# Mutations of a minibinder against a putative purine operon regulator

The target was the putative regulator of the purine operon, also annotated as a putative translation initiation inhibitor, from Clostridium sp. D5.

Target sequence, possibly a single domain: MKLEKGVNGKMELRKPVPAPYSSAVRADNLIFTSGHLPLDENGNKVEGGIIEQTHQVMKNLKATLEAEGSGLSKVVKATVLLRNRNDWAGMNEVYALYMEDNRPARTAITAGDMKLGSLLEIEVIARI

Starting minibinder, 87 residues: NDDDVDDEARRLERRARRLARRLRSSRGGGASKNSIELLELQIKHLRRRRRRAEENPPSERARDELRAAARALRSALDEIERRLRNQ

A model of the two together, with the target as the first chain:
Amino acid sequence: MKLEKGVNGKMELRKPVPAPYSSAVRADNLIFTSGHLPLDENGNKVEGGIIEQTHQVMKNLKATLEAEGSGLSKVVKATVLLRNRNDWAGMNEVYALYMEDNRPARTAITAGDMKLGSLLEIEVIARI
Amino acid sequence: NDDDVDDEARRLERRARRLARRLRSSRGGGASKNSIELLELQIKHLRRRRRRAEENPPSERARDELRAAARALRSALDEIERRLRNQ
């Protein structure tokens, strides 16, 4: 299997040392994303609870996938990490709005602390 | 009765469109933009559920899904309007 970097990912050394991961990586006809957090375009966590934060995460995932020629309709696997179990219903509500009729394989579990006190983090695998 | 959920869904859609227009005119920054985007997605979702509930033969599952979408939109509208009153 052949691996390719995402939009801004080259197999080149960087100065200073870049983070040891990419937002997306291609392998054949699949794209694998890193976990996406509810950060706005300035890198700040959006205000609000699970509804607002899931909204932002799904926007970010959509943008990442579209930059690679894919889209949320092409997602085949999703992994959802939640800080609080009580947020499952709110996460599902917004997630479903974005996924529409696409129902990929999904794991949703609770996890420990996430960056900036985020309530959720989502990664996906999609076809191109 | 079943006609009542469709009437409620149409009323909620109109209410959501008015709120989105109000938020656009207020220039409330990033928080308003996110609320508008979410409302537009919920309107799209509600319309899909209404279409499914209108299919023959009528399905109780499709009607339950419409009720759930309507409750979710009502909740979102109530929350946004509450925040606007408390600013």

All structures and changes in binding described here were computed, not measured.

## Round 1: glutamine 42 to histidine

Mutating glutamine 42 to histidine, in the binder's second helix, was predicted to stabilize the complex. Both side chains rested against the target's Leu97, so the contacts alone did not explain the gain, although a flat ring may cover a leucine better than a flexible amide does. This variant became the baseline.

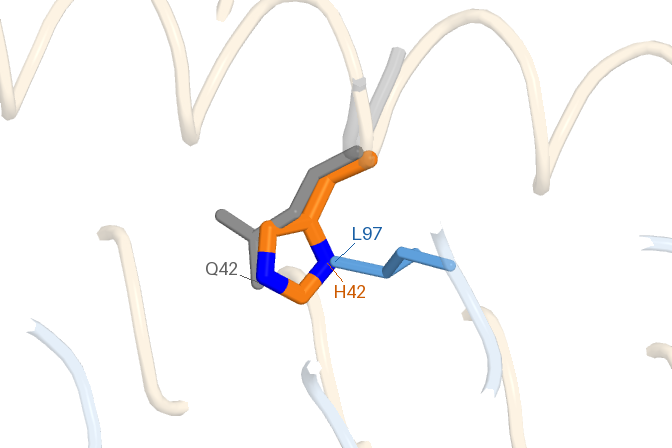
Glutamine 42 to histidine beside the target's Leu97, with the old side chain in gray, the new one in orange and target residues in blue. Throughout, dashed lines are the polar contacts of just the one model drawn; the text follows the consensus of the predictions, so the two can differ.

## Round 2: asparagine 34 to glycine and arginine 49 to isoleucine

Changing asparagine 34 to glycine and arginine 49 to isoleucine, both in the second helix, gave a poorer predicted binder. Asn34 had lain against the target's His55, whereas glycine only grazed that residue and Glu52. Isoleucine could not replace the salt bridge from Arg49 to the target's Asp101. The binder's Glu37 gained packing on His55, but its Leu38 lost contact with the target's Val94. Either mutation could have been responsible, and neither was kept.

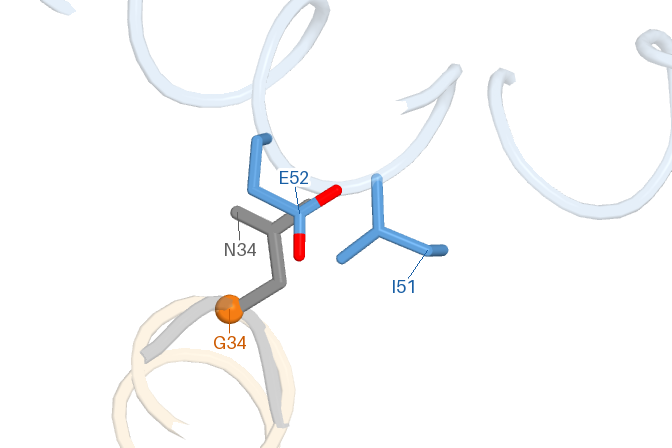
Asparagine 34 to glycine near the target's Ile51 and Glu52, with the old binder superposed on the new pose.

## Round 3: asparagine 34 to leucine and leucine 38 to serine

The combination of asparagine 34 to leucine and leucine 38 to serine was strongly disfavored by the calculation and was discarded. The variant could not be placed reliably on the target. In the baseline, Asn34 touched the target's His55, and Leu38, one helical turn along, nestled against Ile51, His55 and Val94. A small polar serine would cover this largely nonpolar patch poorly, though its effect was not separated from that of Leu34.

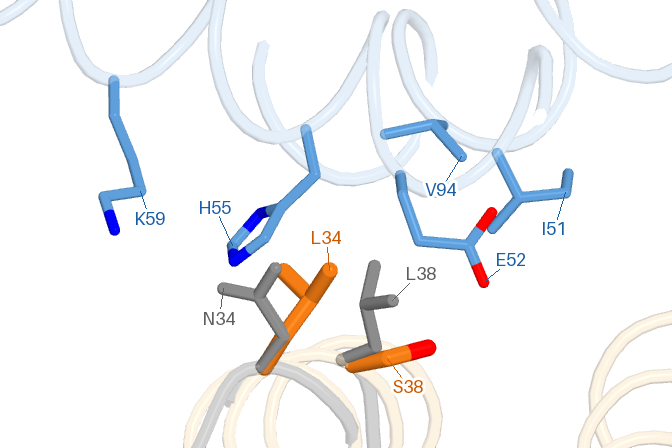
Asparagine 34 to leucine and leucine 38 to serine, overlaid on the earlier pose beside the target's Ile51, His55 and Val94.

## Round 4: lysine 44 to phenylalanine

Lysine 44 to phenylalanine, in the second helix, was expected to reduce affinity sharply. Lys44 had formed a salt bridge with Glu100 in a target loop, and the variant had no dependable binding mode. A rigid, hydrophobic ring was probably ill suited to this acidic spot. The baseline kept its lysine.

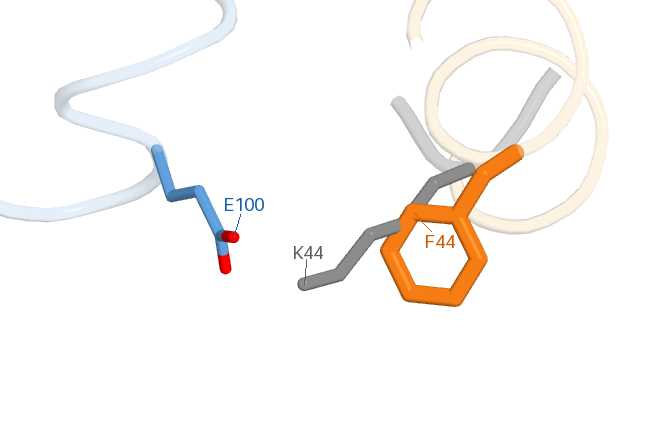
Lysine 44 to phenylalanine beside the target's Glu100.

## Round 5: lysine 44 to arginine and arginine 52 to phenylalanine

Mutating lysine 44 to arginine and arginine 52 to phenylalanine left predicted binding about the same, and the baseline stood. Neither new side chain on the second helix held a lasting contact, so the salt bridges to the target's Glu100 and Asp101 both disappeared. These bridges therefore seemed dispensable, suggesting that phenylalanine at position 44 had cost more than an ion pair, perhaps through its shape or the removal of positive charge.

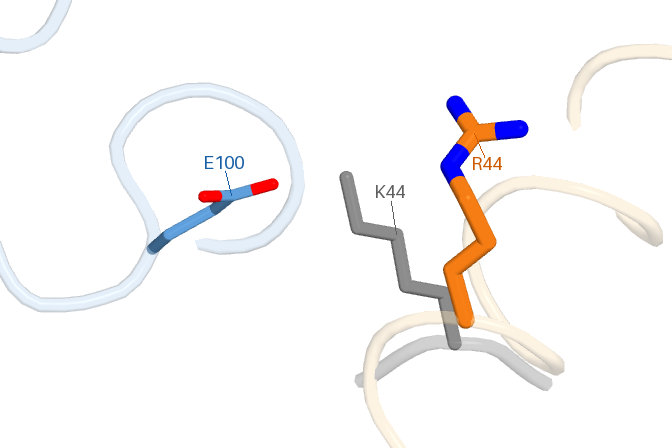
Lysine 44 to arginine beside the target's Glu100.

## Round 6: arginine 49 to tyrosine

Replacing arginine 49 with tyrosine was predicted to destabilize the complex severely, and the mutation was dropped. The salt bridge from Arg49 to the target's Asp101 gave way to a model with no trustworthy placement of the binder. Isoleucine here had been part of a milder setback, so the bulky ring may have been a problem beyond the lost charge.

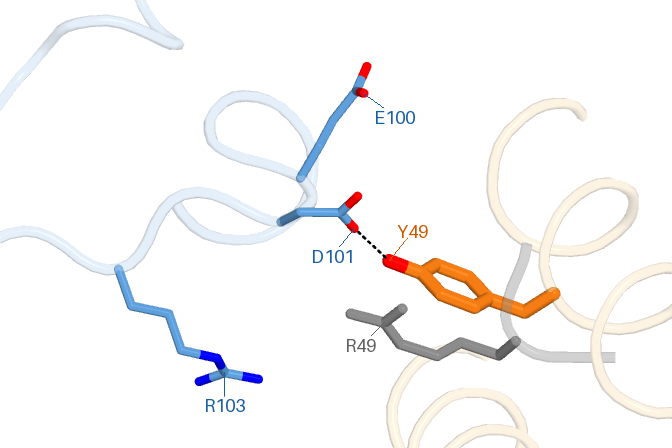
Arginine 49 to tyrosine near the target's Glu100, Asp101 and Arg103.

## Round 7: histidine 42 to tyrosine and arginine 48 to threonine

The calculation was largely indifferent to histidine 42 to tyrosine combined with arginine 48 to threonine, both in the second helix. Tyr42 still covered the target's Leu97 and also reached Glu93, with packing and a hydrogen bond. Arg48 had only brushed the target's Glu100 and Asp101, and threonine made no persistent contact. Elsewhere, the binder's Glu37 settled against the target's Lys59, while Arg49 lost its bridge to Asp101. Gains and losses may have cancelled, and the baseline was retained.

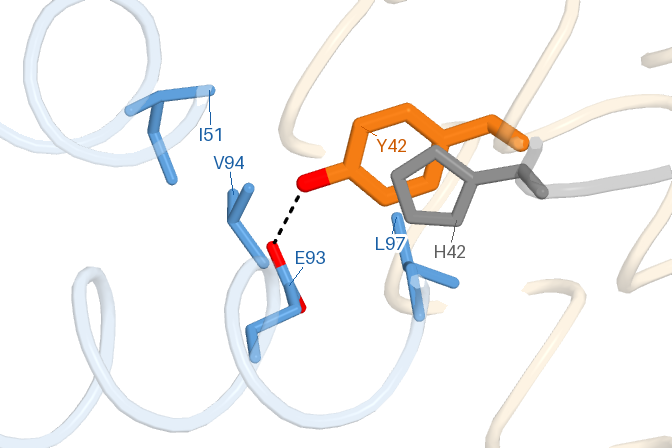
Histidine 42 to tyrosine near the target's Glu93, Val94 and Leu97.

## Round 8: glutamate 37 to lysine and leucine 41 to tyrosine

Glutamate 37 to lysine with leucine 41 to tyrosine produced a much poorer predicted binder, which was set aside. Its position on the target was uncertain. Glu37 had supplied a hydrogen bond to the target's His55 and a salt bridge to Lys59, while Leu41, next along that face of the second helix, had rested on Leu97 and Tyr98. Charge repulsion from the lysine and crowding by the tyrosine were both plausible causes.

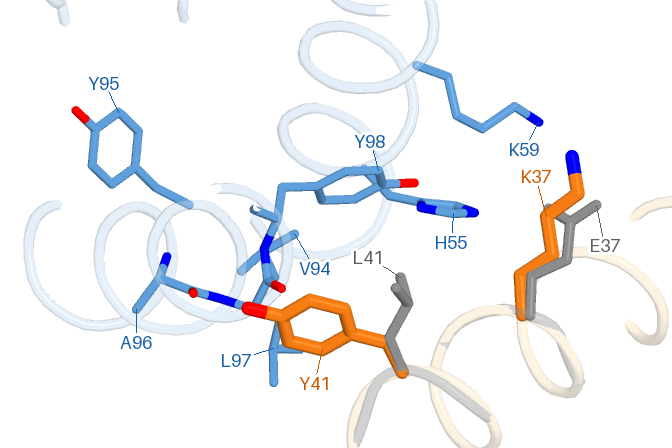
Glutamate 37 to lysine and leucine 41 to tyrosine, overlaid on the earlier pose near the target's His55, Lys59, Leu97 and Tyr98.

## Round 9: asparagine 34 to serine and glutamate 37 to asparagine

A large loss of affinity was expected from asparagine 34 to serine together with glutamate 37 to asparagine. No convincing docked arrangement emerged, and the baseline remained. Both original binder residues had engaged the target's His55. Asparagine, shorter than glutamate and uncharged, could not reproduce the salt bridge to the target's Lys59, although the smaller side chain at position 34 may also have contributed.

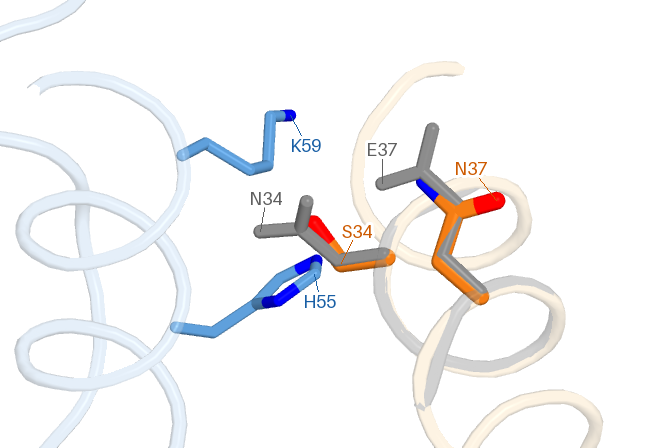
Asparagine 34 to serine and glutamate 37 to asparagine, overlaid on the earlier pose by the target's His55 and Lys59.

## Round 10: glutamate 37 to lysine

On its own, glutamate 37 to lysine was heavily disfavored by the calculation and was not adopted. The binder again lacked a reliable pose, so this mutation was enough to reproduce the outcome of round 8. The likely reason was that it removed the partner of the target's His55 and Lys59 while bringing a second positive charge up to the latter.

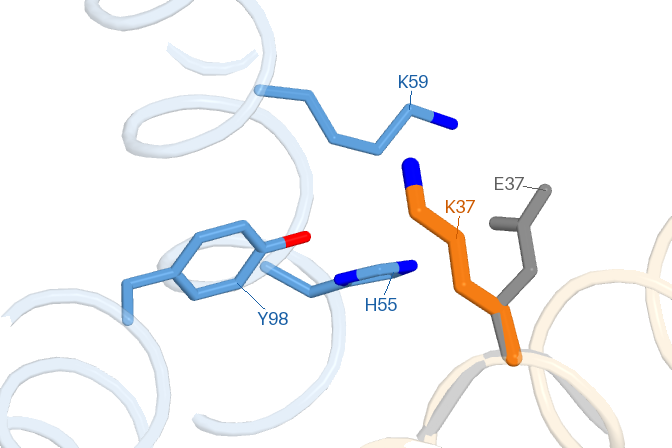
Glutamate 37 to lysine, overlaid on the earlier pose near the target's His55, Lys59 and Tyr98.

## Round 11: leucine 41 to alanine and alanine 72 to phenylalanine

Leucine 41 to alanine, paired with alanine 72 to phenylalanine, was predicted to destabilize the complex greatly. The variant had no well-defined pose and was abandoned. Alanine at position 41 would leave the target's Leu97 and Tyr98 less covered. Ala72, in the binder's third helix, had only skimmed the target's Glu93, and a large ring might not have fitted there. The two effects could not be distinguished.

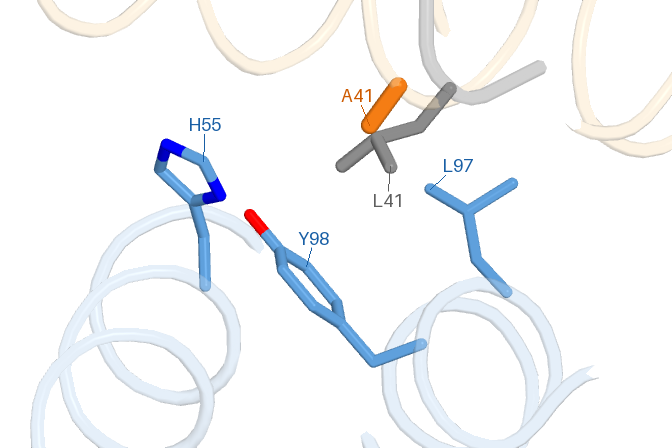
Leucine 41 to alanine near the target's His55, Leu97 and Tyr98.

## Round 12: proline 58 to glycine and glutamate 79 to arginine

Mutating proline 58 to glycine and glutamate 79 to arginine was expected to enhance affinity, and both entered the baseline. Position 58, in a binder loop, had no regular contact with the target before or after. In the third helix, Glu79 had also been unengaged, but arginine lay along the target's Ile51 and formed a salt bridge with Glu93, while the binder's Leu38 lost its contact with Ile51. Arginine's hydrocarbon stem and charged tip suited this mixed surface, although the loop mutation may have helped too.

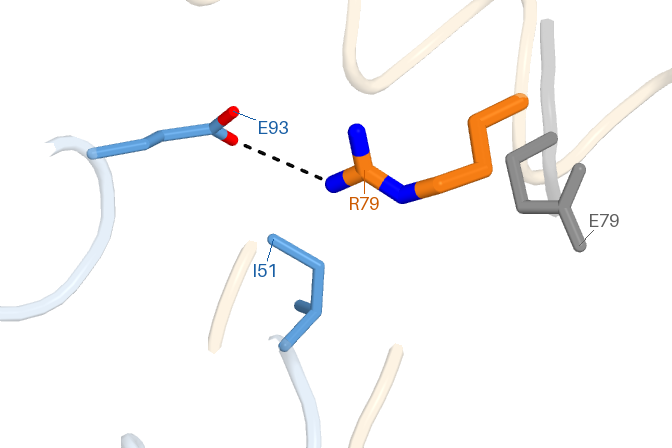
Glutamate 79 to arginine beside the target's Ile51 and Glu93.

## Round 13: histidine 42 to phenylalanine and arginine 49 to lysine

Predicted affinity was essentially unchanged by histidine 42 to phenylalanine with arginine 49 to lysine, so neither was carried forward. In this baseline, His42 touched the target's Leu97 and Glu93 and hydrogen-bonded to the latter. Phenylalanine, lacking a polar group, leaned on Val94 and Leu97 instead, and Lys49 did not maintain the bridge to the target's Asp101.

The binder also shifted. Its Ser35 gained a hydrogen bond to the target's Glu52, and its Glu37 and Leu38 gained packing on His55 and Ile51, respectively. Meanwhile, its Lys44, Arg52 and Arg79 lost their salt bridges. One set of interactions had apparently been traded for another of similar worth.

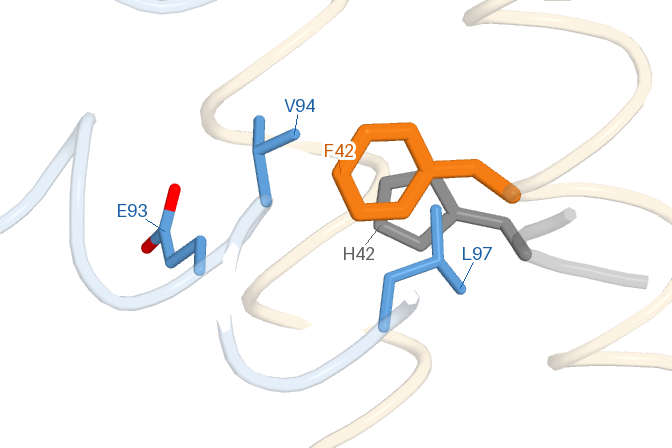
Histidine 42 to phenylalanine near the target's Glu93, Val94 and Leu97.

## Round 14: asparagine 34 to threonine and leucine 38 to isoleucine

Asparagine 34 to threonine and leucine 38 to isoleucine together made a better predicted binder, which became the baseline. Thr34 rested on the target's Glu52, whereas asparagine had touched His55. Ile38 preserved the leucine's contacts with the target's His55 and Val94 and added Ile51, and the binder's Glu37 now packed against His55 as well. The branched side chains seemed to fit this target helix more closely, though neither was tested alone.

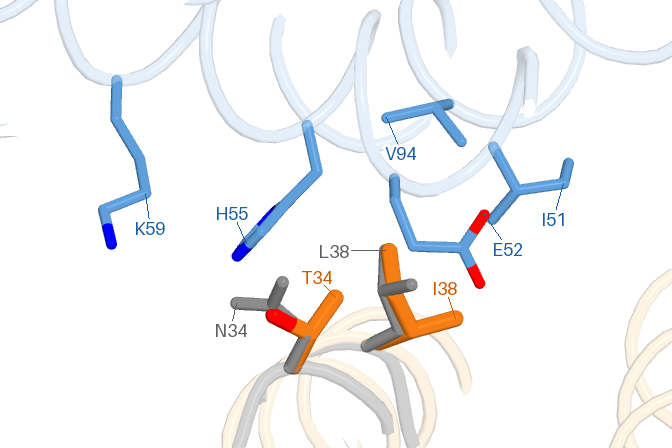
Asparagine 34 to threonine and leucine 38 to isoleucine near the target's Ile51, Glu52, His55 and Val94.

## Round 15: arginine 79 to lysine and arginine 83 to tyrosine

The calculation disfavored arginine 79 to lysine combined with arginine 83 to tyrosine, and both third-helix arginines stayed. Lys79 kept the salt bridge to the target's Glu93 but no longer touched Ile51, and neither did the binder's Ile38. Tyr83 offered no stable contact in place of the bridge to the target's Glu52. The cost could have come from uncovering Ile51, from the missing ion pair, or from both.

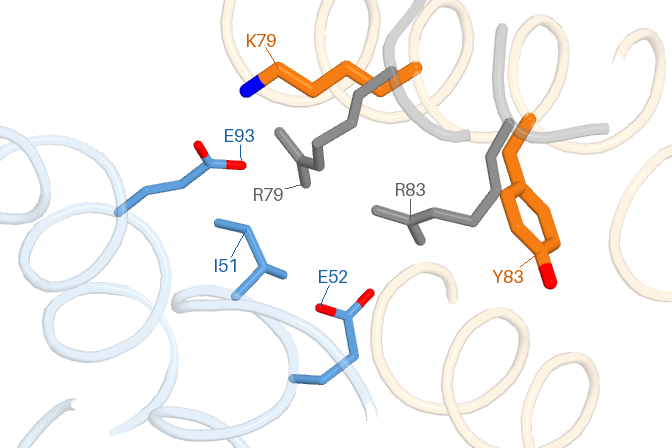
Arginine 79 to lysine and arginine 83 to tyrosine near the target's Ile51, Glu52 and Glu93.

## Round 16: glutamate 37 to phenylalanine

Glutamate 37 to phenylalanine was expected to reduce affinity and was not retained. The ring lay against the target's His55 and Tyr98 but gave up the hydrogen bond to His55 and the salt bridge to Lys59. The neighboring binder residue Ile38 also lost its packing on the target's Ile51 and His55. The binder's Arg61 no longer sat near the like charge of the target's Arg103, but that relief evidently did not compensate. Aromatic packing appeared only a partial substitute for the carboxylate.

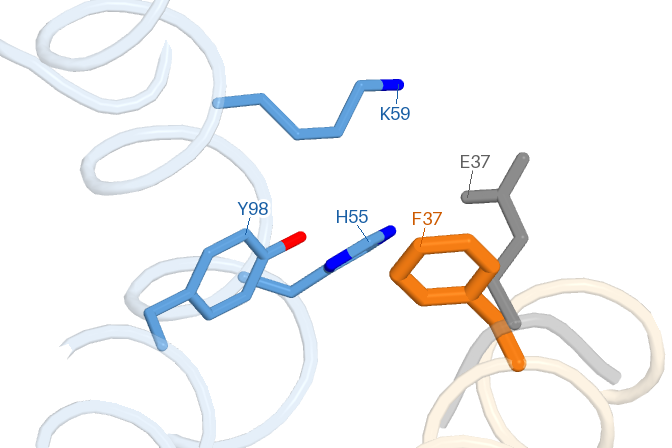
Glutamate 37 to phenylalanine near the target's His55, Lys59 and Tyr98.

## Round 17: alanine 31 to leucine and alanine 72 to serine

Alanine 31 to leucine with alanine 72 to serine was favored by the calculation, and the pair joined the baseline. Early in the second helix, Ala31 had made no sustained contact, whereas leucine reached the target's Glu47 and Glu52, presumably along their hydrocarbon stems. Ser72, like alanine, only grazed the target's Glu93. A close approach between the binder's Arg49 and the target's Arg103 also disappeared. The extended packing was the most visible explanation, although it was not isolated.

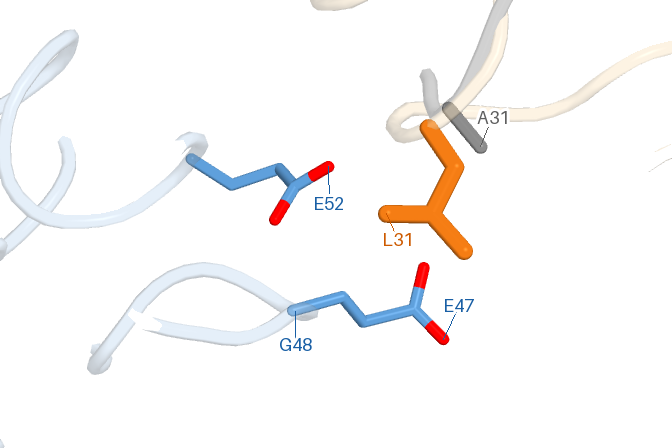
Alanine 31 to leucine beside the target's Glu47, Gly48 and Glu52.

## Round 18: threonine 34 to aspartate and histidine 45 to phenylalanine

Threonine 34 to aspartate and histidine 45 to phenylalanine, both in the second helix, were jointly predicted to stabilize the complex and formed the new baseline. Asp34 touched the target's Glu52 and His55, as threonine had in the preceding model, so its contacts revealed no advantage. Phe45 kept the histidine's contact with the target's Leu97 and extended to Glu100, perhaps burying more nonpolar surface. A salt bridge also appeared between the binder's Glu65 and the target's Arg103.

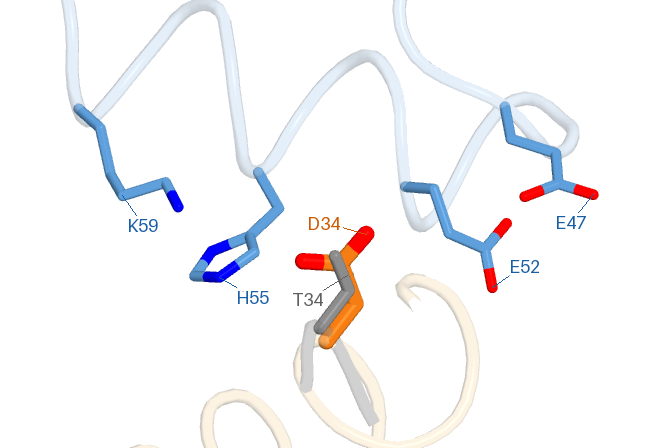
Threonine 34 to aspartate near the target's Glu52, His55 and Lys59.

## Round 19: aspartate 34 to histidine and glutamate 65 to tryptophan

Changing aspartate 34 to histidine and glutamate 65 to tryptophan yielded a far poorer predicted binder, and the baseline was kept. His34 still touched the target's Glu52 and His55 and added Val46, and the binder's Arg48 gained a bridge to Asp101. Trp65, in the third helix, found no steady partner, so the bridge to the target's Arg103 was lost. That loss, or the removal of two negative charges, may have outweighed the additions, but the contacts did not clearly account for so large a drop.

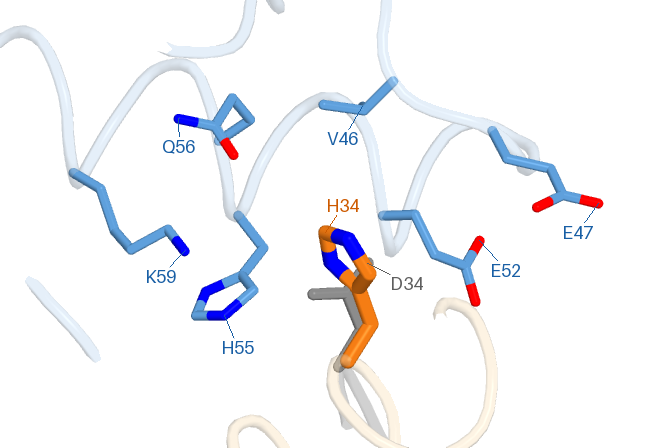
Aspartate 34 to histidine near the target's Val46, Glu52 and His55.

## The final design and the target's preferences

The best design was the baseline from round 18, a far better predicted binder than the starting sequence, with a confidently modelled interface. It carried Leu31, Asp34, Ile38, His42, Phe45, Gly58, Ser72 and Arg79.

Final sequence: NDDDVDDEARRLERRARRLARRLRSSRGGGLSKDSIEILELHIKFLRRRRRRAEENPGSERARDELRAAARSLRSALDRIERRLRNQ

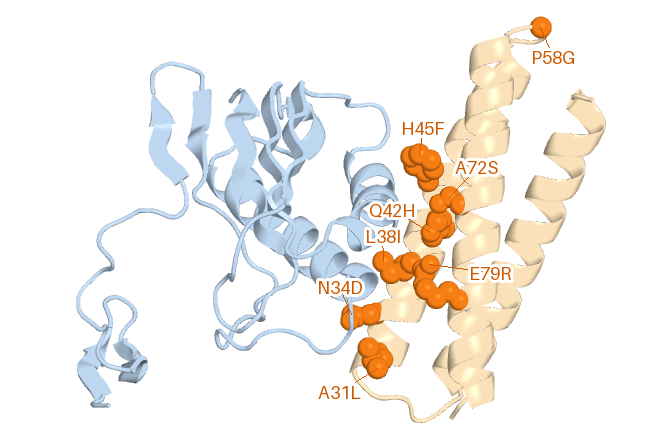
The final complex, with the target in pale blue, the binder in pale orange and side chains that differ from the start as orange spheres.

The predictions favored a binder helix that covered the target's Ile51, His55, Val94, Leu97 and Tyr98. This meant a branched hydrophobic residue at binder position 38, leucine at 41, and rings at 42 and 45 over Leu97, with leucine at 31 extending the contact to the target's Glu47 and Glu52. The clearest polar preference was for binder Glu37, facing the target's His55 and Lys59, since every variant that replaced it fared worse. Compact polar residues such as threonine and aspartate appeared in the favored designs at position 34.

Around this core, the predictions favored complementary charges: binder Arg79 over the target's Ile51 and Glu93, Arg83 by Glu52, and Glu65 by Arg103, although none was tested alone. Basic residues at binder positions 44, 48, 49 and 52 faced the target's Glu100 and Asp101, but their salt bridges could be lost in some combinations at little predicted cost. The calculations argued most directly against lysine or phenylalanine at 37, phenylalanine at 44 and tyrosine at 49. On the weaker evidence of paired mutations, they also argued against shrinking the side chains at 38 and 41 or placing large rings at 65 and 72.